The target was a fimbrial chaperone from Escherichia, with this sequence: MSCRLQFRTRIKLFYRPAGLKGDIKSSPGELRFTRNGKQIKIDNPTVFNITFSDVFINGHEIEKSGMVPAKGSLNINLPAGVNSASQIKYNTINDFGSSGEYLTREIN

The starting binder was a nanobody of 116 residues: EVKLVESGGGLVQPGGSLRLSCAASGSLFNFYLVGWYRQTPGKQRDLVADINSDGGTNYGDSVKGRFTISRDNTKNTVYLQMNSLKPEDTAVYYCYGFSKRKVDYWGQGTQVTVSS

Predicted starting complex, target first:
Amino acid sequence: MSCRLQFRTRIKLFYRPAGLKGDIKSSPGELRFTRNGKQIKIDNPTVFNITFSDVFINGHEIEKSGMVPAKGSLNINLPAGVNSASQIKYNTINDFGSSGEYLTREIN
Amino acid sequence: EVKLVESGGGLVQPGGSLRLSCAASGSLFNFYLVGWYRQTPGKQRDLVADINSDGGTNYGDSVKGRFTISRDNTKNTVYLQMNSLKPEDTAVYYCYGFSKRKVDYWGQGTQVTVSS
């Protein structure tokens, strides 16, 4: 690898250090969702913090879903009466407060 | 009034192909997501594929590389091209739309059967 490309970002960094991996635009699609009892664990394998705008599980909107830290996780509670949770629909907020496109992912 | 109408289901041999169509009664621009789910008896509906308003696509793991979703905005129709079909693809396939009013819409379903 003979060439390194440095990037500037307006998130919390003056610029993105060389070797930092990931595409902020594609990062919301990399979230992984696992059911653990009455909770859904959301894993974020990316280097970006990801903030939800809307979240729907089995047609039920999930209030105040929050932010999944970079390289971290978030647990959310299933609403009362939701017995089945096979997929999640969501969109996320970029750094400028705009909502992105809706995504669908399986809950494993 | 929003209606989603599927067509193109049927019986096909393993290794064969089918193309499903989903015609929306209104503009596809009224949806954030449109796509396809499938269901076998006694199980929940599983995501097969969806496509968002930017043209971004998403596929269930079991169909990646074999199925292709597309949309024709002038005909307000979403297509599912299913290639290399396997017996485990046998299911009722439902067209799905998530409207900009944040409401789920479902078609009536079309049977796909993959069998010798």
């Amino acid at each position: 690898m003979s060439c390194r490309l440095q990037f500037r970002t307006r998130i919390k960094l003056f610029y993105r250090p060389a070797g930092l991996k990931g595409d902020i635009k594609s990062s919301p699609g990399e979230l992984r969702f696992t059911r653990n009892g009455k909770q859904i664990k959301i894993d974020n394998p990316t280097v970006f913090n990801i903030t939800f705008s809307d979240v729907f599980i089995n047609g039920h909107e999930i209030e105040k879903s929050g932010m999944v830290p970079a390289k971290g996780s978030l647990n959310i509670n299933l609403p009362a009466g939701v017995n089945s949770a096979s997929q999640i629909k969501y969109n996320t907020i970029n750094d400028f407060g705009s909502s992105g496109e809706y995504l669908t992912r399986e809950i494993n | 009034e929003v209606k989603l109408v599927e067509s193109g289901g049927g019986l096909v041999q393993p290794g064969g192909s089918l193309r499903l169509s989903c015609a929306a009664s209104g503009s596809l621009f009224n949806f954030y997501l449109v796509g396809w789910y499938r269901q076998t008896p006694g199980k929940q509906r599983d995501l097969v594929a969806d496509i968002n308003s930017d043209g971004g696509t998403n596929y269930g793991d079991s169909v990646k590389g074999r199925f292709t979703i597309s949309r024709d905005n002038t005909k307000n129709t979403v297509y599912l091209q299913m290639n290399s079909l396997k017996p485990e693809d046998t299911a009722v396939y439902y067209c799905y739309g998530f409207s900009k009013r944040k409401v789920d819409y479902w078609g009536q379903g079309t049977q796909v059967t993959v069998s010798s």

The site lay mostly on the target's strands, where the aromatic rings of F56 and Y102 and the long side chain of K89 offered a surface to pack against. The rest was largely polar, including the target's D54, Q87, E101, T104, R105 and E106, with S84 and S86 in a loop. The nanobody met it with all three CDR loops and part of its framework.

Residues are numbered sequentially along each chain, rather than by an antibody scheme, and every replacement was in the binder. Each design was made from the best one so far, which we will call the template. All the structures and changes in binding were computed from modelled interfaces, and none was measured.

The first design combined Y32Q, F98V and K102R, and it ranked far worse than the starting nanobody. In the template, binder Y32 in CDR1 rested against target Y102. In CDR3, F98 lay against the target's F56, K89 and Y102, while K102 formed a salt bridge with target D54 and also touched F56. The variant could not be placed reliably, so we have no new contacts to inspect. Removing two aromatic rings plausibly stripped away packing, but the three replacements could not be judged separately.

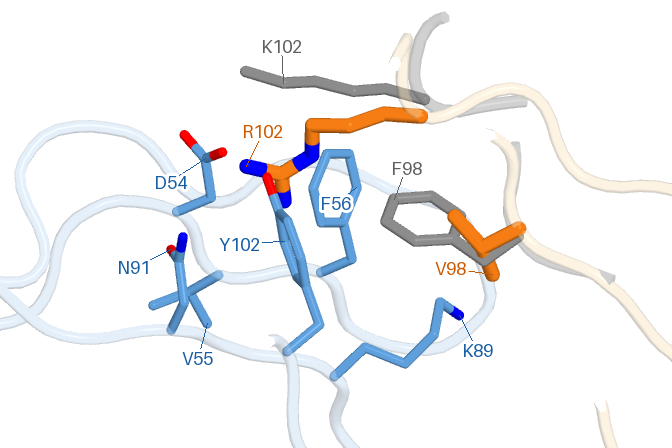
K102R and F98V are laid onto the template's pose near target D54, F56, K89 and Y102, with old side chains in gray, new ones in orange and target residues in blue. In every panel, a dashed line is a polar contact in that particular model; the description keeps to bonds found in a majority of the models.

With Y32F, S53T and F98L, predicted affinity decreased sharply. Binder S53, in CDR2, had made a hydrogen bond to target E101, while the rings at 32 and 98 had both touched target Y102. These were mild changes on paper, since phenylalanine kept a ring, threonine a hydroxyl and leucine a hydrophobic surface. Yet no dependable pose emerged. Losing the flat ring at 98 was one possible cause.

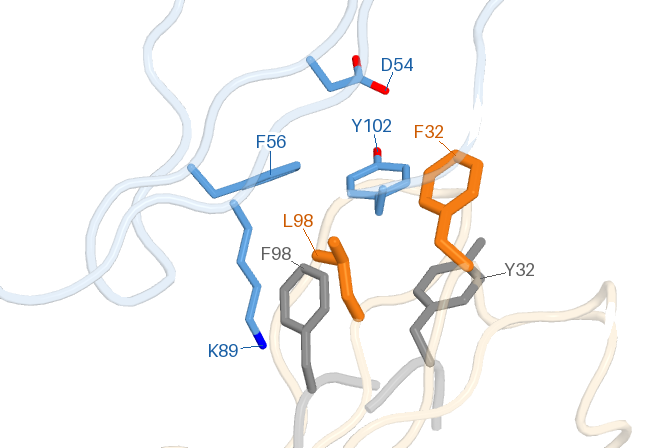
F98L and Y32F are shown with target D54, F56, K89 and Y102.

Next came N58D alone, a much poorer predicted binder. The asparagine, in CDR2, had formed hydrogen bonds with target R105 and the backbone of target T104. You might expect aspartate to suit a neighbouring arginine, but the binder's position became uncertain. Aspartate lacks the amide's ability to donate a hydrogen bond, and its charge is costly to remove from water; either could have mattered.

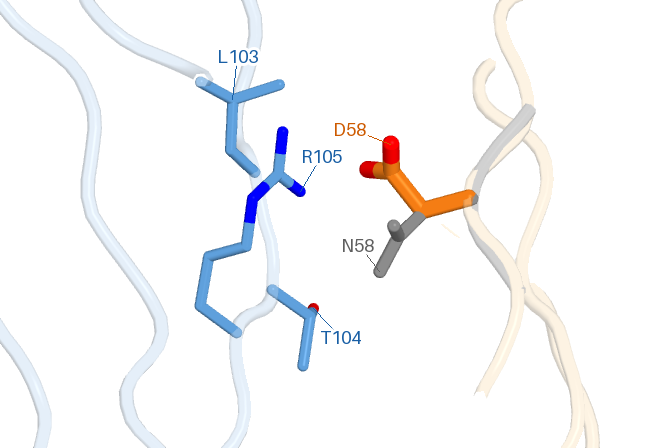
N58D is laid onto the template's pose beside target L103, T104 and R105.

A design carrying L33P, D54E and F98W ranked far worse. Binder L33, in CDR1, had packed against target K89 and Y102, both also touched by binder F98, while binder D54, in CDR2, sat against target E101. There was no trustworthy complex to compare. Proline might have distorted the loop, and tryptophan might have been too large for the space that phenylalanine filled.

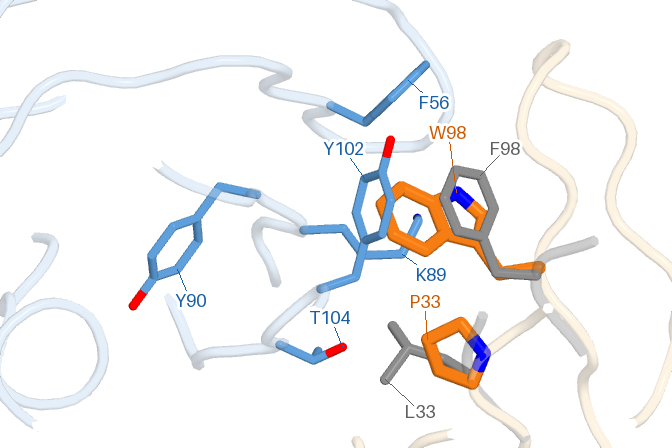
F98W and L33P are placed on the template's pose among target F56, K89, Y90, Y102 and T104.

D54E by itself left predicted affinity essentially unchanged. Glutamate touched target E101 just as aspartate had, and it still put one negative charge close to another. The template stayed as it was, and the result suggested that the previous loss had come from L33P, F98W or both.

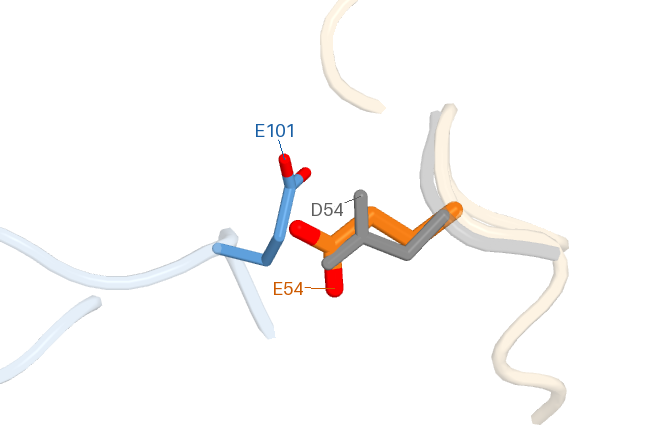
The binder's D54E is shown next to target E101.

R101G, in CDR3, gave a better predicted binder. Neither the arginine nor the glycine made a lasting contact with the target, and elsewhere the hydrogen bond from binder S53 to target E101 disappeared, so the contacts did not explain the gain. Glycine may have let the loop settle more comfortably, though that is conjecture. This design became the template.

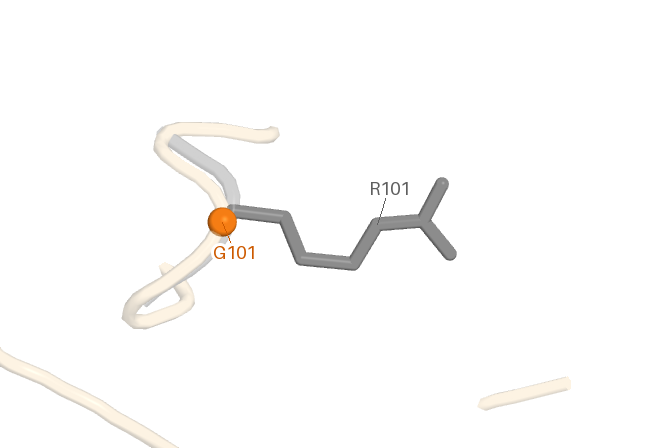
The binder's R101G is shown, with no target residue near enough to be drawn.

On that background, D54F, F98H and K102Y brought a large decrease in predicted affinity. Phenylalanine removed the binder's negative charge near target E101. However, tyrosine gave up the positive charge that had paired with target D54, and histidine put a smaller, more polar ring where binder F98 had met target F56, K89 and Y102. The variant had no convincing placement, and either CDR3 change could have outweighed any relief near E101.

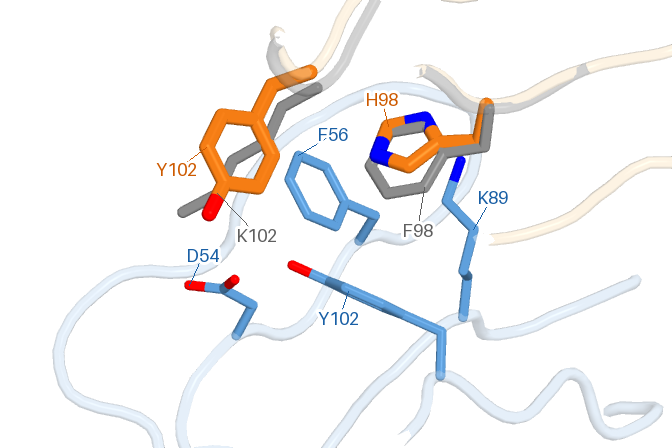
K102Y and F98H are laid onto the template's pose with target D54, F56, K89 and Y102.

The combination of Y32L, L33I and N58E ranked far below the template. The two CDR1 residues had covered target Y102, with L33 also reaching target K89, and binder N58 had bonded to target T104 and R105. Where the new side chains would sit was unresolved. An acid at 58 echoed N58D, which made it a reasonable suspect, although altered CDR1 packing could also have contributed.

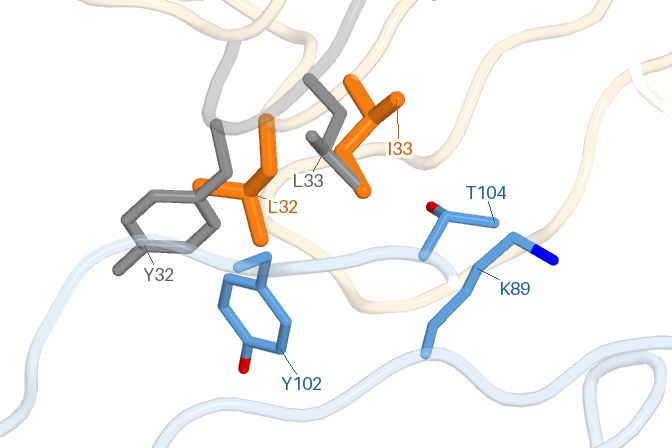
L33I and Y32L appear with target K89, Y102 and T104.

D50Y, N52D and D104T together made a far poorer predicted binder. In CDR2, D50 had hydrogen-bonded to target T104, and N52 had touched target E101 while bonding to the backbone of target Y102. In CDR3, D104 had formed a salt bridge with target K89. No reliable pose was found, and each change carried a plausible cost: bulk at a small polar contact, a new negative charge beside E101, and a lost partner for K89.

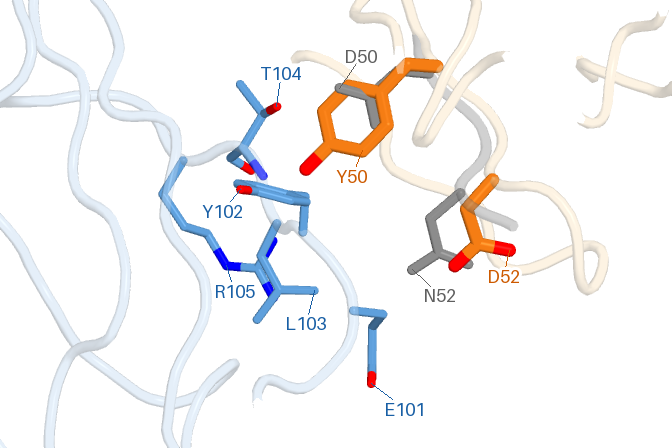
D50Y and N52D are overlaid on the template's pose along target residues E101 to R105.

Then came N58T, and predicted affinity increased greatly. Threonine made the same hydrogen bonds as asparagine, to target R105 and the backbone of target T104, so the contacts alone did not account for the difference. Its branched, less flexible side chain may have held a polar group in place at lower cost. Like asparagine, and unlike the two acids tried here, it is also neutral and able to donate a hydrogen bond. The template now carried R101G and N58T.

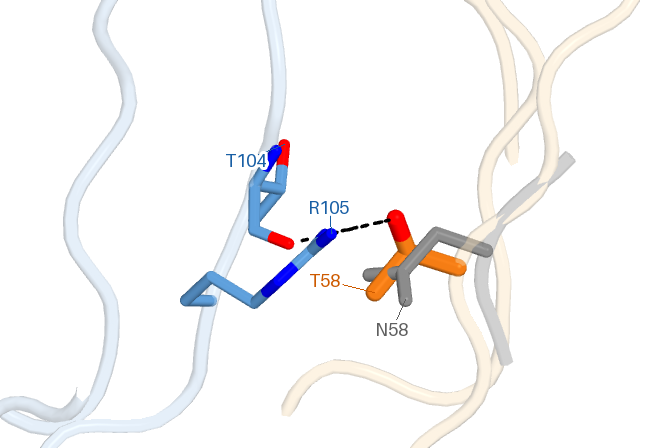
N58T is shown beside target T104 and R105.

A design with Y32L, D54G and T57I ranked better than that template. Leucine packed against target Y102, as tyrosine had. Glycine removed the acid beside target E101 and bonded to that residue through its own backbone, and binder S53 regained its hydrogen bond to E101 as well. Position 57, in CDR2, had no persistent target contact before or after, while binder T58 lost its bond to the backbone of target T104. Trading charge repulsion for hydrogen bonds was an attractive explanation, though D54G was not tested alone. All three replacements were carried forward.

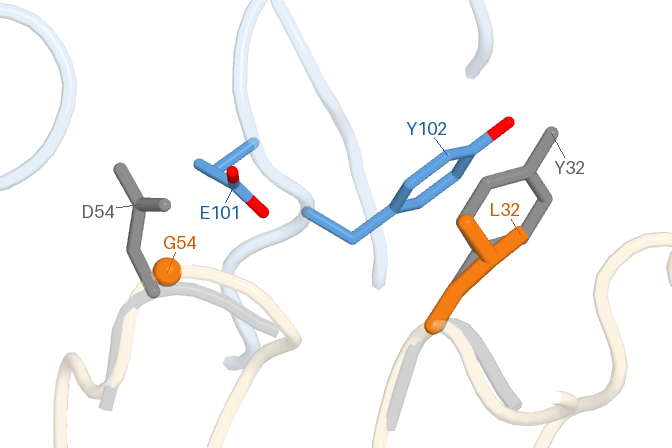
D54G and Y32L are shown with target E101 and Y102.

L32Y restored the original tyrosine and ranked about the same. Both side chains lay against target Y102, so either an aliphatic or an aromatic surface seemed adequate here. That pointed to D54G, T57I or the pair as the source of the preceding gain. The template kept its leucine.

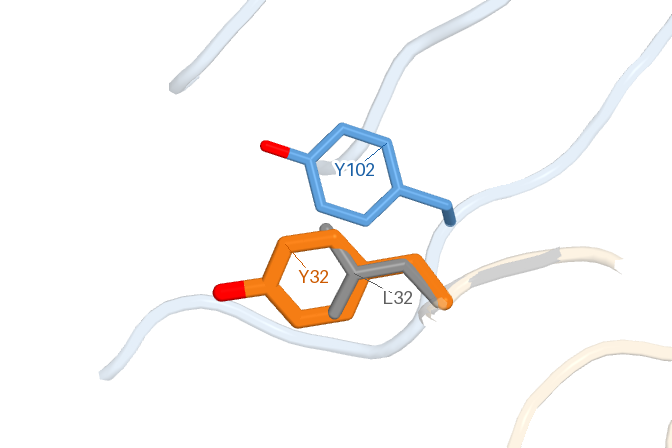
L32Y is shown against target Y102.

With S53N, G54N and Y96R, predicted affinity decreased steeply. The binder adopted a different pose, in which N54 hydrogen-bonded to target E101 but N53 had no regular partner. In CDR3, Y96 had both packed against target K89 and hydrogen-bonded to it, whereas the arginine only grazed target F56 and G59. A positive charge may have been unwelcome beside that lysine, although the CDR2 changes could also have moved the binder.

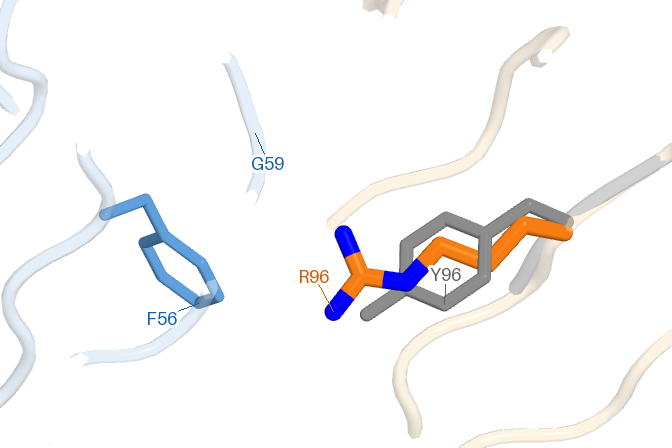
Y96R is shown near target F56 and G59, with the old binder laid onto the new pose.

The single replacement D50S ranked far worse. Aspartate had hydrogen-bonded to target T104, and serine scarcely reached it. Binder D61 also lost its backbone hydrogen bond to target E106, and binder Y96 no longer packed against target K89. Serine was probably too short to maintain the bond, with consequences across the interface.

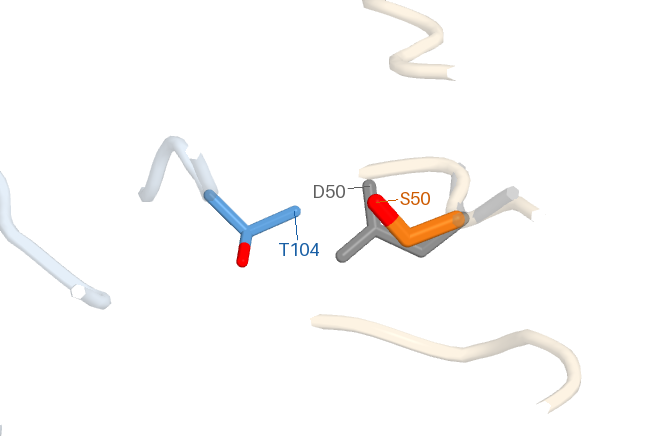
D50S is shown beside target T104.

D50T, at the same position, was a poorer predicted binder, though the loss was smaller than with serine. Threonine kept a hydrogen bond to target T104 and packed against it, and binder T58 recovered its bond to that residue's backbone. However, framework residues R45 and L47 lost their contacts with target Q87, and binder Y96 lost its packing against target K89. A local hydrogen bond was apparently not enough, and aspartate may have seated the whole binder more favorably.

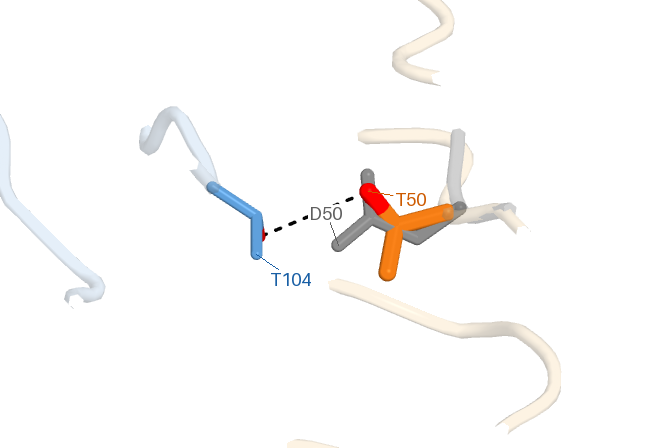
D50T is shown with target T104.

F98Y added just a hydroxyl group, and predicted affinity decreased greatly. Phenylalanine had nestled against target F56, K89 and Y102, but with tyrosine the binder could not be positioned with any confidence. The spot probably had little room for an extra polar group. This fitted the earlier designs containing valine, leucine, tryptophan or histidine at 98, although only tyrosine was tested alone.

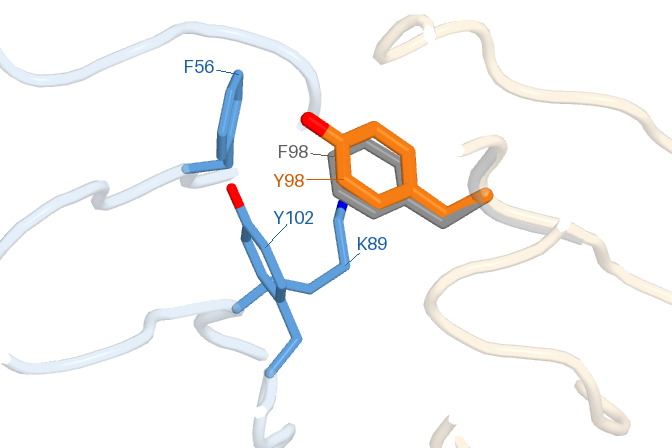
F98Y is laid onto the template's pose among target F56, K89 and Y102.

The best design overall therefore carried Y32L, D54G, T57I, N58T and R101G. It ranked far better than the starting nanobody, and its interface was predicted with confidence.

Its sequence was: EVKLVESGGGLVQPGGSLRLSCAASGSLFNFLLVGWYRQTPGKQRDLVADINSGGGITYGDSVKGRFTISRDNTKNTVYLQMNSLKPEDTAVYYCYGFSKGKVDYWGQGTQVTVSS

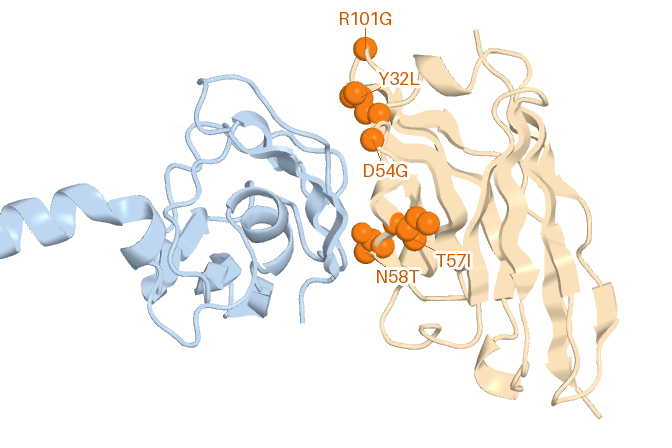
The whole final complex shows the target in pale blue and the binder in pale orange, with side chains that differ from the start as orange spheres.

So what did this target want from a binder? The predictions favored phenylalanine at 98 against target F56, K89 and Y102, accompanied by leucine at 33 and either leucine or tyrosine at 32. The best design also kept binder Y96 and D104 on target K89, binder K102 paired with target D54, and framework contacts with target S84, S86 and Q87, though none of these, nor L33, was probed alone.

In CDR2, the predictions favored aspartate at 50 for target T104 and a neutral threonine at 58 for target R105. Near target E101, they appeared to prefer small, uncharged partners, namely N52, S53 and the backbone of G54. They also favored glycine at binder position 101, away from direct contact. The clearest things to avoid were tyrosine at 98, aspartate at 58, and serine or threonine at 50. With less certainty, the combined replacements argued against other substitutes for F98, a positive charge at 96, and giving up either CDR3 salt bridge.